A lone methionine, set in a helix beside strands rich in tyrosine and histidine, marks the binding site on the target, a PPC domain-containing protein from Negativicutes. The binder is a nanobody. All structures and binding effects here are computed predictions, with no experimental measurement behind them.

Target sequence: MEYKNIDSQHILVRLDPNDEIVTSLMQVAKEEHIALAMVQGLGAVKKVVMGVYNVPEQHYKANTLEGAFEMLSLTGTIDTMAGKPYSHFHIAVGDEQGAAHGGHLNEAIISATAEIVITKLAGSVDRRKSEETGLNIWQF

Starting binder: QLQLVESGGGLVQAGGSMRLSCAASGSILNYELGWHRQAPGKQRELVAAISHGFTEYDDSVKGRFTISRDNTKNTVYLQMNSLKVEDTAVYYCARKDYIYNGEIYWGQGTQVTVSS

Modelled complex:
Amino acid sequence: MEYKNIDSQHILVRLDPNDEIVTSLMQVAKEEHIALAMVQGLGAVKKVVMGVYNVPEQHYKANTLEGAFEMLSLTGTIDTMAGKPYSHFHIAVGDEQGAAHGGHLNEAIISATAEIVITKLAGSVDRRKSEETGLNIWQF
Amino acid sequence: QLQLVESGGGLVQAGGSMRLSCAASGSILNYELGWHRQAPGKQRELVAAISHGFTEYDDSVKGRFTISRDNTKNTVYLQMNSLKVEDTAVYYCARKDYIYNGEIYWGQGTQVTVSS
């Protein structure tokens, strides 16, 4: 992985083969002291663990895909909860047959490259547990 | 479903050391991993947690216990030094998705007994 502060608000991140997306971006966030940011990116992955949360049951179902995938989108936020860094990413991938798969991102391993932009926002936001949904939500 | 299997528990004298291991049947990468303990007649309490290289310890074990992880082996460890009789409990490994608060995967537990 390499990254560059392109201006005061934007970081360009290139992920290389075998880099893991979430670990890499959280390392950048730690090194650059990011309190609040949005994340957008694309690339190619060879493994993805992603899933869907069933809100009524408060149950998360994760699935593992391995193979050749285009990362069509990576979208998410970096903020804080209880004074610790907190990330929330969603991913969409396309397979060799052109079908799309998506969900909440747990893990993705780069096959060729990924190009990711981190947009830093001034200020901060913390999170709290939602008793209604079982999610950690922004506290305004 | 994910399985967590603890090992390394047993009998130890006060002042001694012990290392607990927890092997996961799936990835522990990008999850919060933790050790909890339950003494007889008490509620289960957090002992130590690790997430993205950040660690947290209960005050009663700080400086004596160390949590660590090996992501390639899907294993989390608890090194316990300077053990006290008060550390006697069943120790449980846990994995939690830090987005979803309602779902914690628990191991079966391993008994740690500290004799005076």
């Amino acid at each position: 992985m390499e990254y560059k502060n392109i201006d005061s608000q934007h970081i360009l991140v290139r992920l290389d083969p075998n880099d893991e997306i979430v670990t890499s971006l959280m390392q950048v966030a730690k090194e650059e002291h990011i309190a609040l940011a949005m994340v957008q990116g694309l690339g190619a992955v060879k493994k993805v663990v992603m899933g869907v949360y069933n809100v009524p049951e408060q149950h998360y179902k994760a699935n593992t895909l391995e193979g050749a995938f285009e990362m069509l989108s990576l979208t998410g936020t970096i903020d804080t909860m209880a004074g610790k860094p907190y990330s929330h990413f969603h991913i969409a991938v396309g397979d060799e047959q052109g079908a799309a798969h998506g969900g909440h991102l747990n893990e993705a391993i780069i096959s060729a490259t990924a190009e990711i932009v981190i947009t830093k926002l001034a200020g901060s936001v913390d999170r709290r547990k939602s008793e209604e949904t079982g999610l950690n939500i922004w506290q305004f | 479903q994910l399985q967590l299997v603890e090992s390394g528990g047993g009998l130890v004298q006060a002042g001694g050391s012990m290392r607990l291991s927890c092997a996961a049947s799936g990835s522990i990468l990008n999850y919060e991993l933790g050790w909890h303990r339950q003494a007889p007649g008490k509620q289960r309490e957090l002992v130590a947690a690790i997430s993205h290289g950040f660690t947290e310890y209960d005050d009663s074990v700080k400086g004596r216990f160390t949590i660590s992880r090996d992501n390639t082996k899907n294993t989390v460890y608890l090194q316990m030094n300077s053990l006290k009789v008060e550390d006697t409990a069943v120790y449980y490994c846990a994995r939690k998705d830090y987005i979803y608060n309602g779902e914690i995967y628990w191991g079966q537990g391993t008994q740690v007994t500290v004799s005076s």

Numbering is sequential along each chain. At the start, the binder's CDR1 loop lies by target Glu20 and Asn106, CDR2 meets target Met26 and Lys30, and CDR3 covers the strands. Each candidate is compared with the parent, the best design so far.

Carrying Ser51Trp + Gly102Asp, the binder is predicted to attach more firmly. In CDR2, the serine has no lasting contact, whereas tryptophan rests on target Pro85 and hydrogen-bonds to its backbone. The CDR3 aspartate only grazes target Lys129 and Asn136. Some hydrogen bonds elsewhere disappear, and neither edit can be credited alone. Both carry forward.

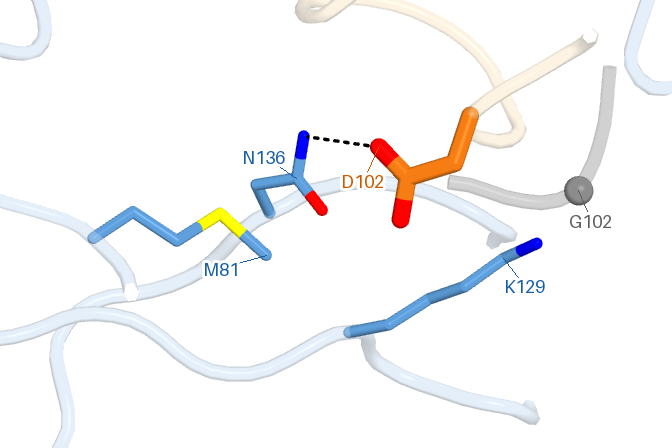
Gly102Asp, with the old binder overlaid on the new pose, the old residue gray, the new one orange, and target Met81, Lys129 and Asn136 blue. In every panel, a dashed line is a polar contact in that particular model; the text follows the consensus of the predictions, so the two can differ.

Once Asn30His + Glu32Tyr is made, binding is expected to fall far below the parent's. The CDR1 asparagine hydrogen-bonds to target Glu20, Thr23 and the Asn106 backbone, and the glutamate forms a salt bridge with target Lys84. Bulky rings may disrupt these pairings, but the candidate cannot be placed reliably, so its contacts are unknown.

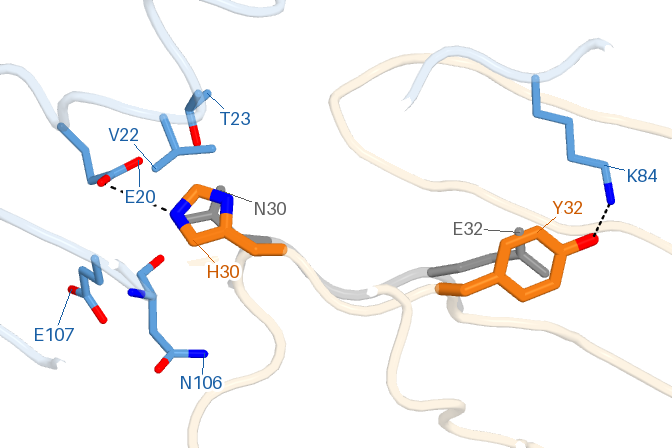
Asn30His + Glu32Tyr near target Glu20, Thr23, Lys84 and Asn106.

If Asp102Asn is introduced, predicted binding stays about the same. Both side chains merely brush target Lys129, which suggests that the charge matters little in this parent. Aspartate stays.

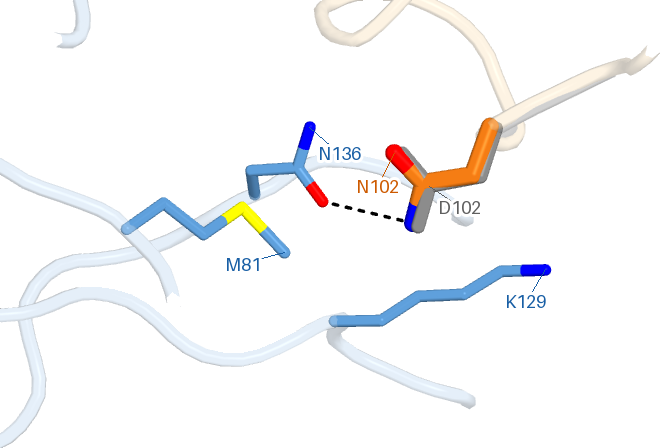
Asp102Asn beside target Met81, Lys129 and Asn136.

Tyr98Ile + Asn101Pro versus the parent: the candidate is modelled to bind tighter. Within CDR3, isoleucine keeps the tyrosine's packing against target Tyr86 and its main-chain hydrogen bonds to target Tyr86 and Asn136. Proline trades a hydrogen bond to the target's Gln58 backbone for contact with Lys129, and may stiffen the loop. The pair joins the parent.

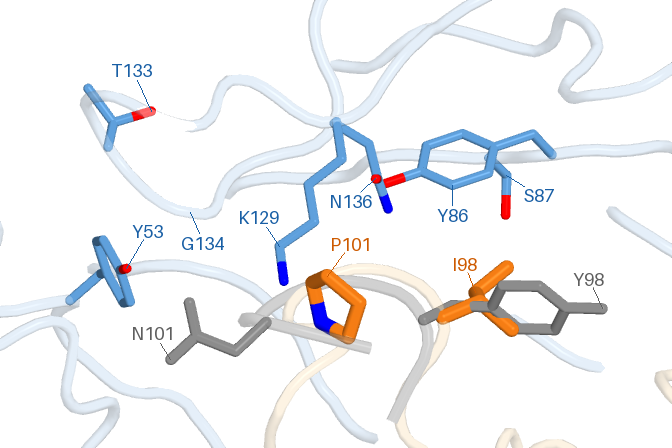
Tyr98Ile + Asn101Pro with target Tyr86, Lys129 and Asn136.

With Gly53Met + Ile99Gln + Tyr100Phe, the binder is expected to hold on more firmly. In CDR2, methionine replaces a main-chain hydrogen bond to target Lys30 with packing along the helix at Gln27 and Lys30. In CDR3, glutamine stays against target His88 and His104 while its amide bonds to Tyr86 and the Asn136 backbone. Phenylalanine keeps the tyrosine's neighbours, target Tyr53, Tyr60, His104 and Leu135. All three edits are kept.

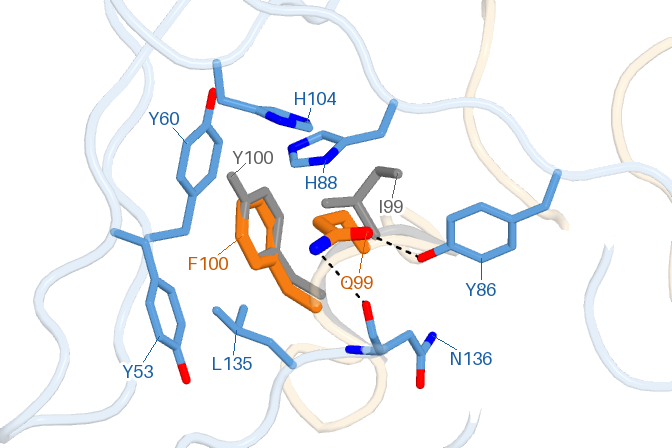
Ile99Gln + Tyr100Phe among target Tyr53, Tyr60, Tyr86, His88 and His104.

Once Pro101Thr is made, computed binding drops sharply. Proline sits against target Lys129 and Asn136, while threonine hardly reaches Asn136, and CDR2 contacts shift too. The ring probably supplies both a packing surface and a useful loop shape, and the parent retains it.

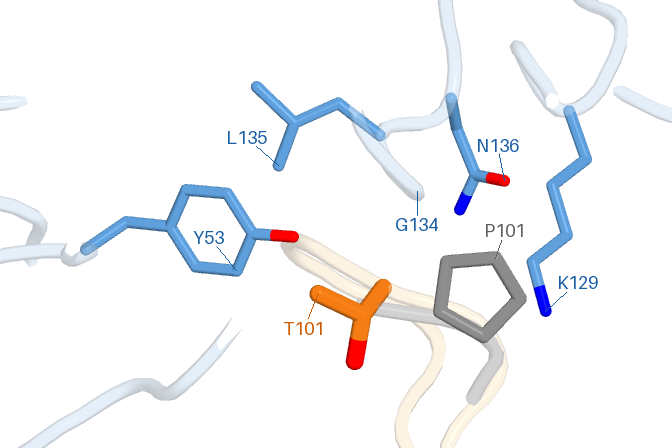
Pro101Thr near target Lys129, Gly134 and Asn136.

If Phe100Tyr is introduced, binding is predicted to weaken. The ring touches the same target residues, but binder Gln99 loses its hydrogen bond to the target's Asn136 backbone. The added hydroxyl seems to suit this largely aromatic pocket less well, so phenylalanine stays.

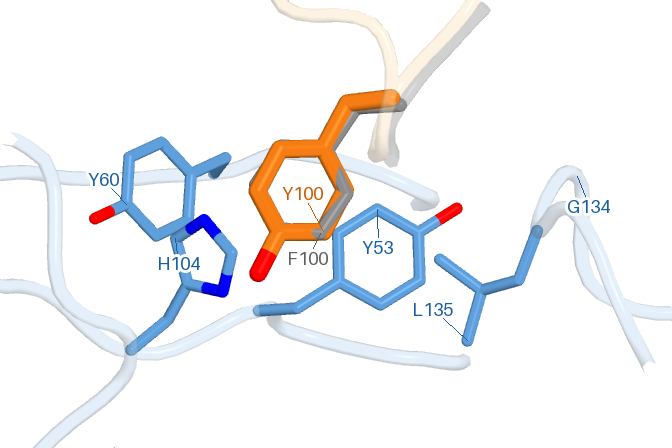
Phe100Tyr among target Tyr53, Tyr60, His104 and Leu135.

Set against the parent, His52Trp + Phe100Tyr + Pro101Leu is modelled to bind more weakly. Tryptophan adds target Thr23 and Tyr86 to the histidine's contacts with Val22 and Met26, but binder Trp51 leaves target Met26, Tyr86 and Ser87. Tyrosine gains main-chain hydrogen bonds, and leucine meets target Tyr53 and Tyr60 rather than Lys129. The larger side chains may displace useful packing, and none is kept.

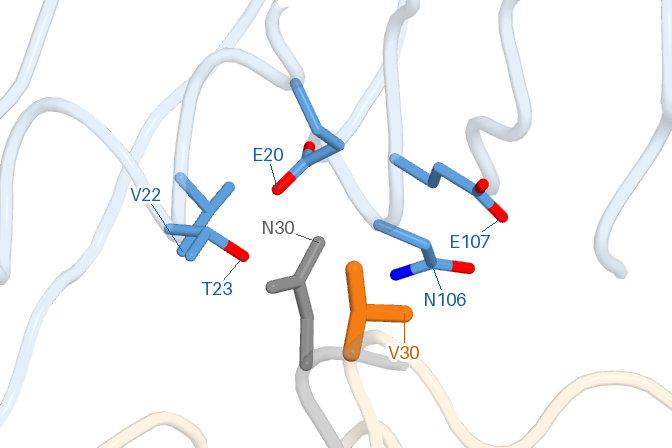
Phe100Tyr + Pro101Leu near target Tyr53, Tyr60 and Tyr86, with the old binder overlaid on the new pose.

Carrying Asn30Val + Asp97His + Glu103Trp, the binder is predicted to attach far less firmly. Valine touches target Glu20 and Glu107 but cannot make the asparagine's hydrogen bonds. In CDR3, histidine leans on target Tyr60 in place of the aspartate's bonds to His104 and Asn106. Tryptophan finds no stable partner where glutamate holds target His59 and Tyr60. The combined loss of polar contacts is the likely cause, and the parent stands.

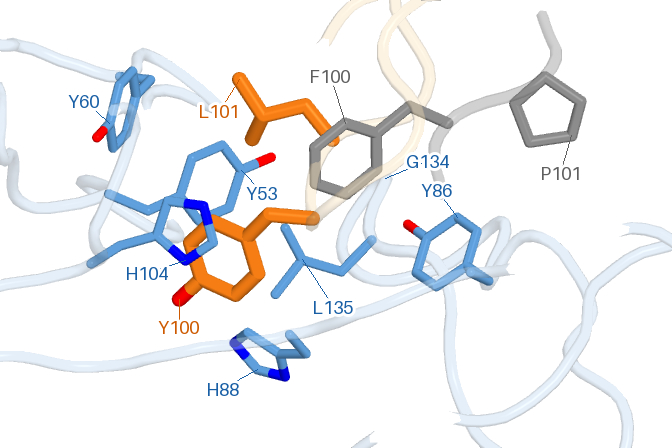
Asn30Val near target Glu20, Thr23, Asn106 and Glu107.

Once His52Ile + Phe100Met + Glu103Gly is made, binding is expected to stay about level with the parent's. Isoleucine keeps target Met26 and swaps Val22 for Thr23. Methionine occupies the phenylalanine's pocket without reaching target Leu135, and glycine gives up target His59 and Tyr60. New CDR2 packing against target Met26 may offset the losses. The parent is unchanged.

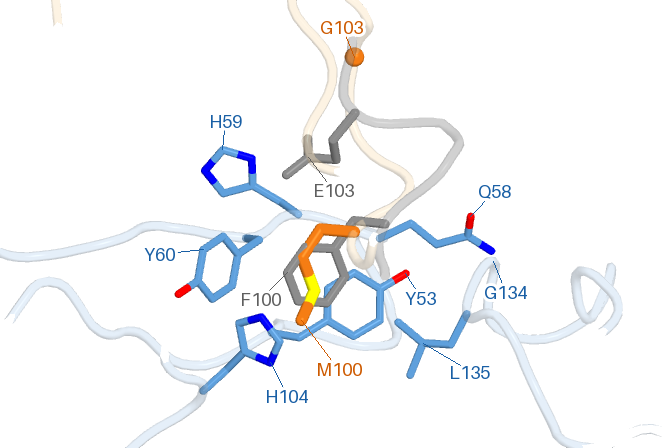
Phe100Met + Glu103Gly with target Tyr53, His59, Tyr60 and His104.

If Phe54Trp is introduced, predicted binding improves. The larger CDR2 ring keeps target Lys30 and Pro85 and also reaches Met26, plausibly burying more nonpolar surface between helix and strand. This candidate becomes the parent.

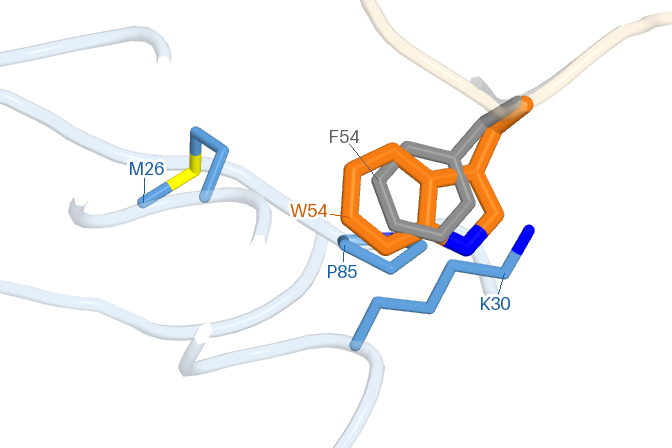
Phe54Trp beside target Met26, Lys30 and Pro85.

Ile98Gly versus the parent: the candidate is computed to bind more weakly. The main-chain hydrogen bonds survive, but the side-chain packing against target Tyr86 goes, and binder Trp51 slips off target Met26 and Tyr86. Lost nonpolar contact and a looser loop could both contribute. Isoleucine stays.

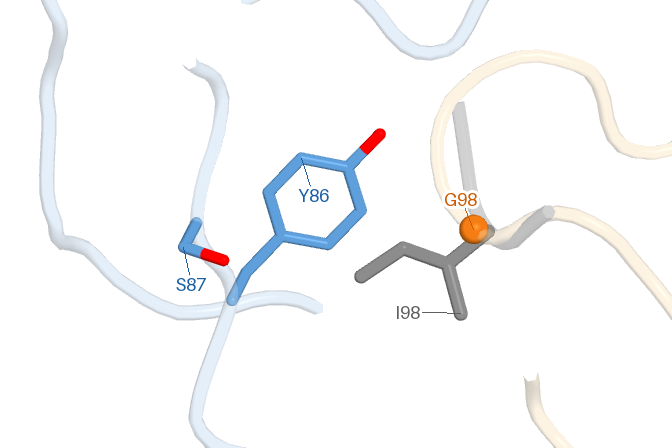
Ile98Gly beside target Tyr86 and Ser87.

With Asn30Arg + Ile98Arg, the binder is expected to hold far less firmly. Binder Arg30 reaches target Tyr60 and Asn106, abandoning Glu20 and Thr23. Binder Arg98 bonds to the target's Pro85 backbone but loses Tyr86, and binder Asp97 also sheds its hydrogen bonds. Long, charged side chains appear to fit poorly at one or both positions, and neither is kept.

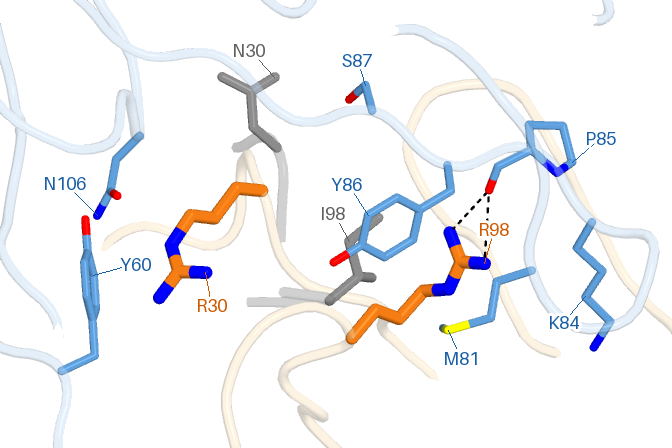
Asn30Arg + Ile98Arg with target Tyr60, Pro85, Tyr86 and Asn106.

Once Met53Val + Trp54Phe + Asp97Leu is made, predicted binding decreases greatly. Valine touches target Gln27 and Lys30 but not Met26, while phenylalanine keeps the tryptophan's partners with a smaller ring. Leucine lies against target Tyr60, forfeiting the bonds to His104 and Asn106. Binder Trp51 also loses its previous packing, so the cost may be spread across both loops. The parent stands.

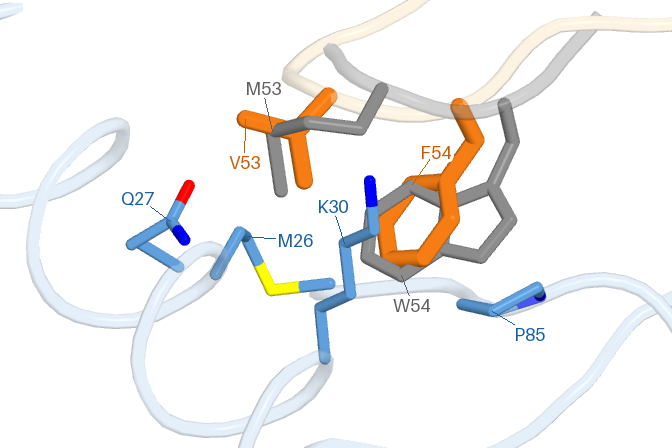
Met53Val + Trp54Phe near target Met26, Gln27, Lys30 and Pro85.

If Trp54Phe + Asp97Leu is introduced, binding is modelled to weaken. Phenylalanine again keeps the same neighbours, and leucine again exchanges hydrogen bonds for contact with target Tyr60. The milder decline suggests that Met53Val adds to the previous candidate's loss. Because Trp54Phe undoes an earlier gain, the leucine's own cost is unclear. Neither edit is kept.

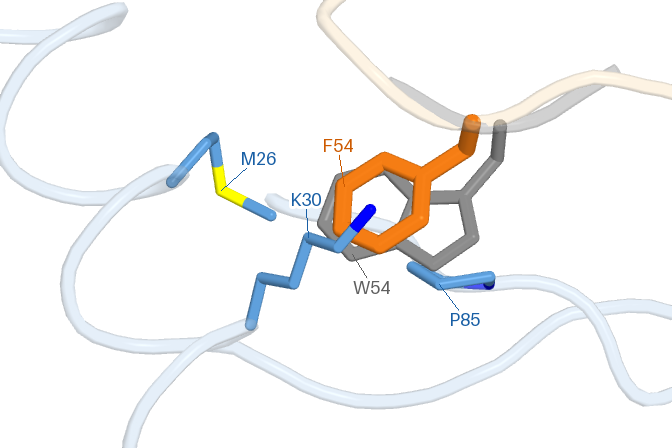
Trp54Phe beside target Met26, Lys30 and Pro85.

The best design carries Ser51Trp + Gly53Met + Phe54Trp + Tyr98Ile + Ile99Gln + Tyr100Phe + Asn101Pro + Gly102Asp. It is predicted to bind far better than the start, with a confidently modelled interface.

Final binder: QLQLVESGGGLVQAGGSMRLSCAASGSILNYELGWHRQAPGKQRELVAAIWHMWTEYDDSVKGRFTISRDNTKNTVYLQMNSLKVEDTAVYYCARKDIQFPDEIYWGQGTQVTVSS

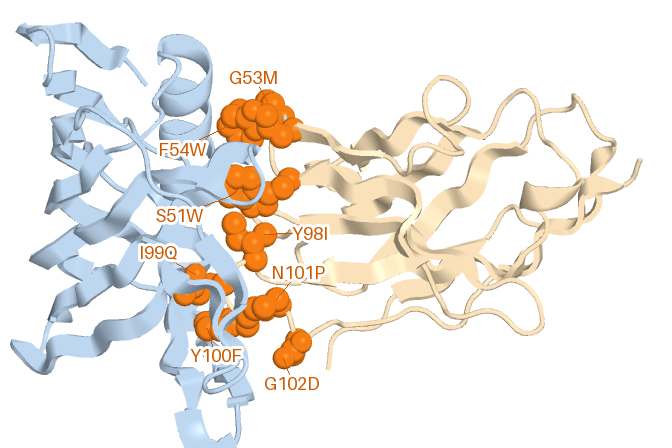
The whole final complex, with the target pale blue, the binder pale orange and side chains that differ from the start as orange spheres.

Against this target, the predictions favor large nonpolar side chains in CDR2, where binder Trp51, Met53 and Trp54 cover the patch around target Met26, Lys30 and Pro85. In CDR3 they favor a nonpolar side chain at 98 against target Tyr86, phenylalanine at 100 beside target Tyr53 and Tyr60, and proline at 101 against target Lys129. Single edits support binder Trp54, Ile98, Phe100 and Pro101 most directly, while position 102 accepts aspartate or asparagine.

They also favor keeping the hydrogen bonds of binder Asn30, Asp97 and Gln99, although that evidence comes from combined edits. Binder Glu103 bonds to target His59 but is dispensable in one combination. The choices to avoid are glycine at 98, tyrosine at 100, threonine at 101, and combinations that replace the short polar side chains at 30 or 97 with bulky or nonpolar ones.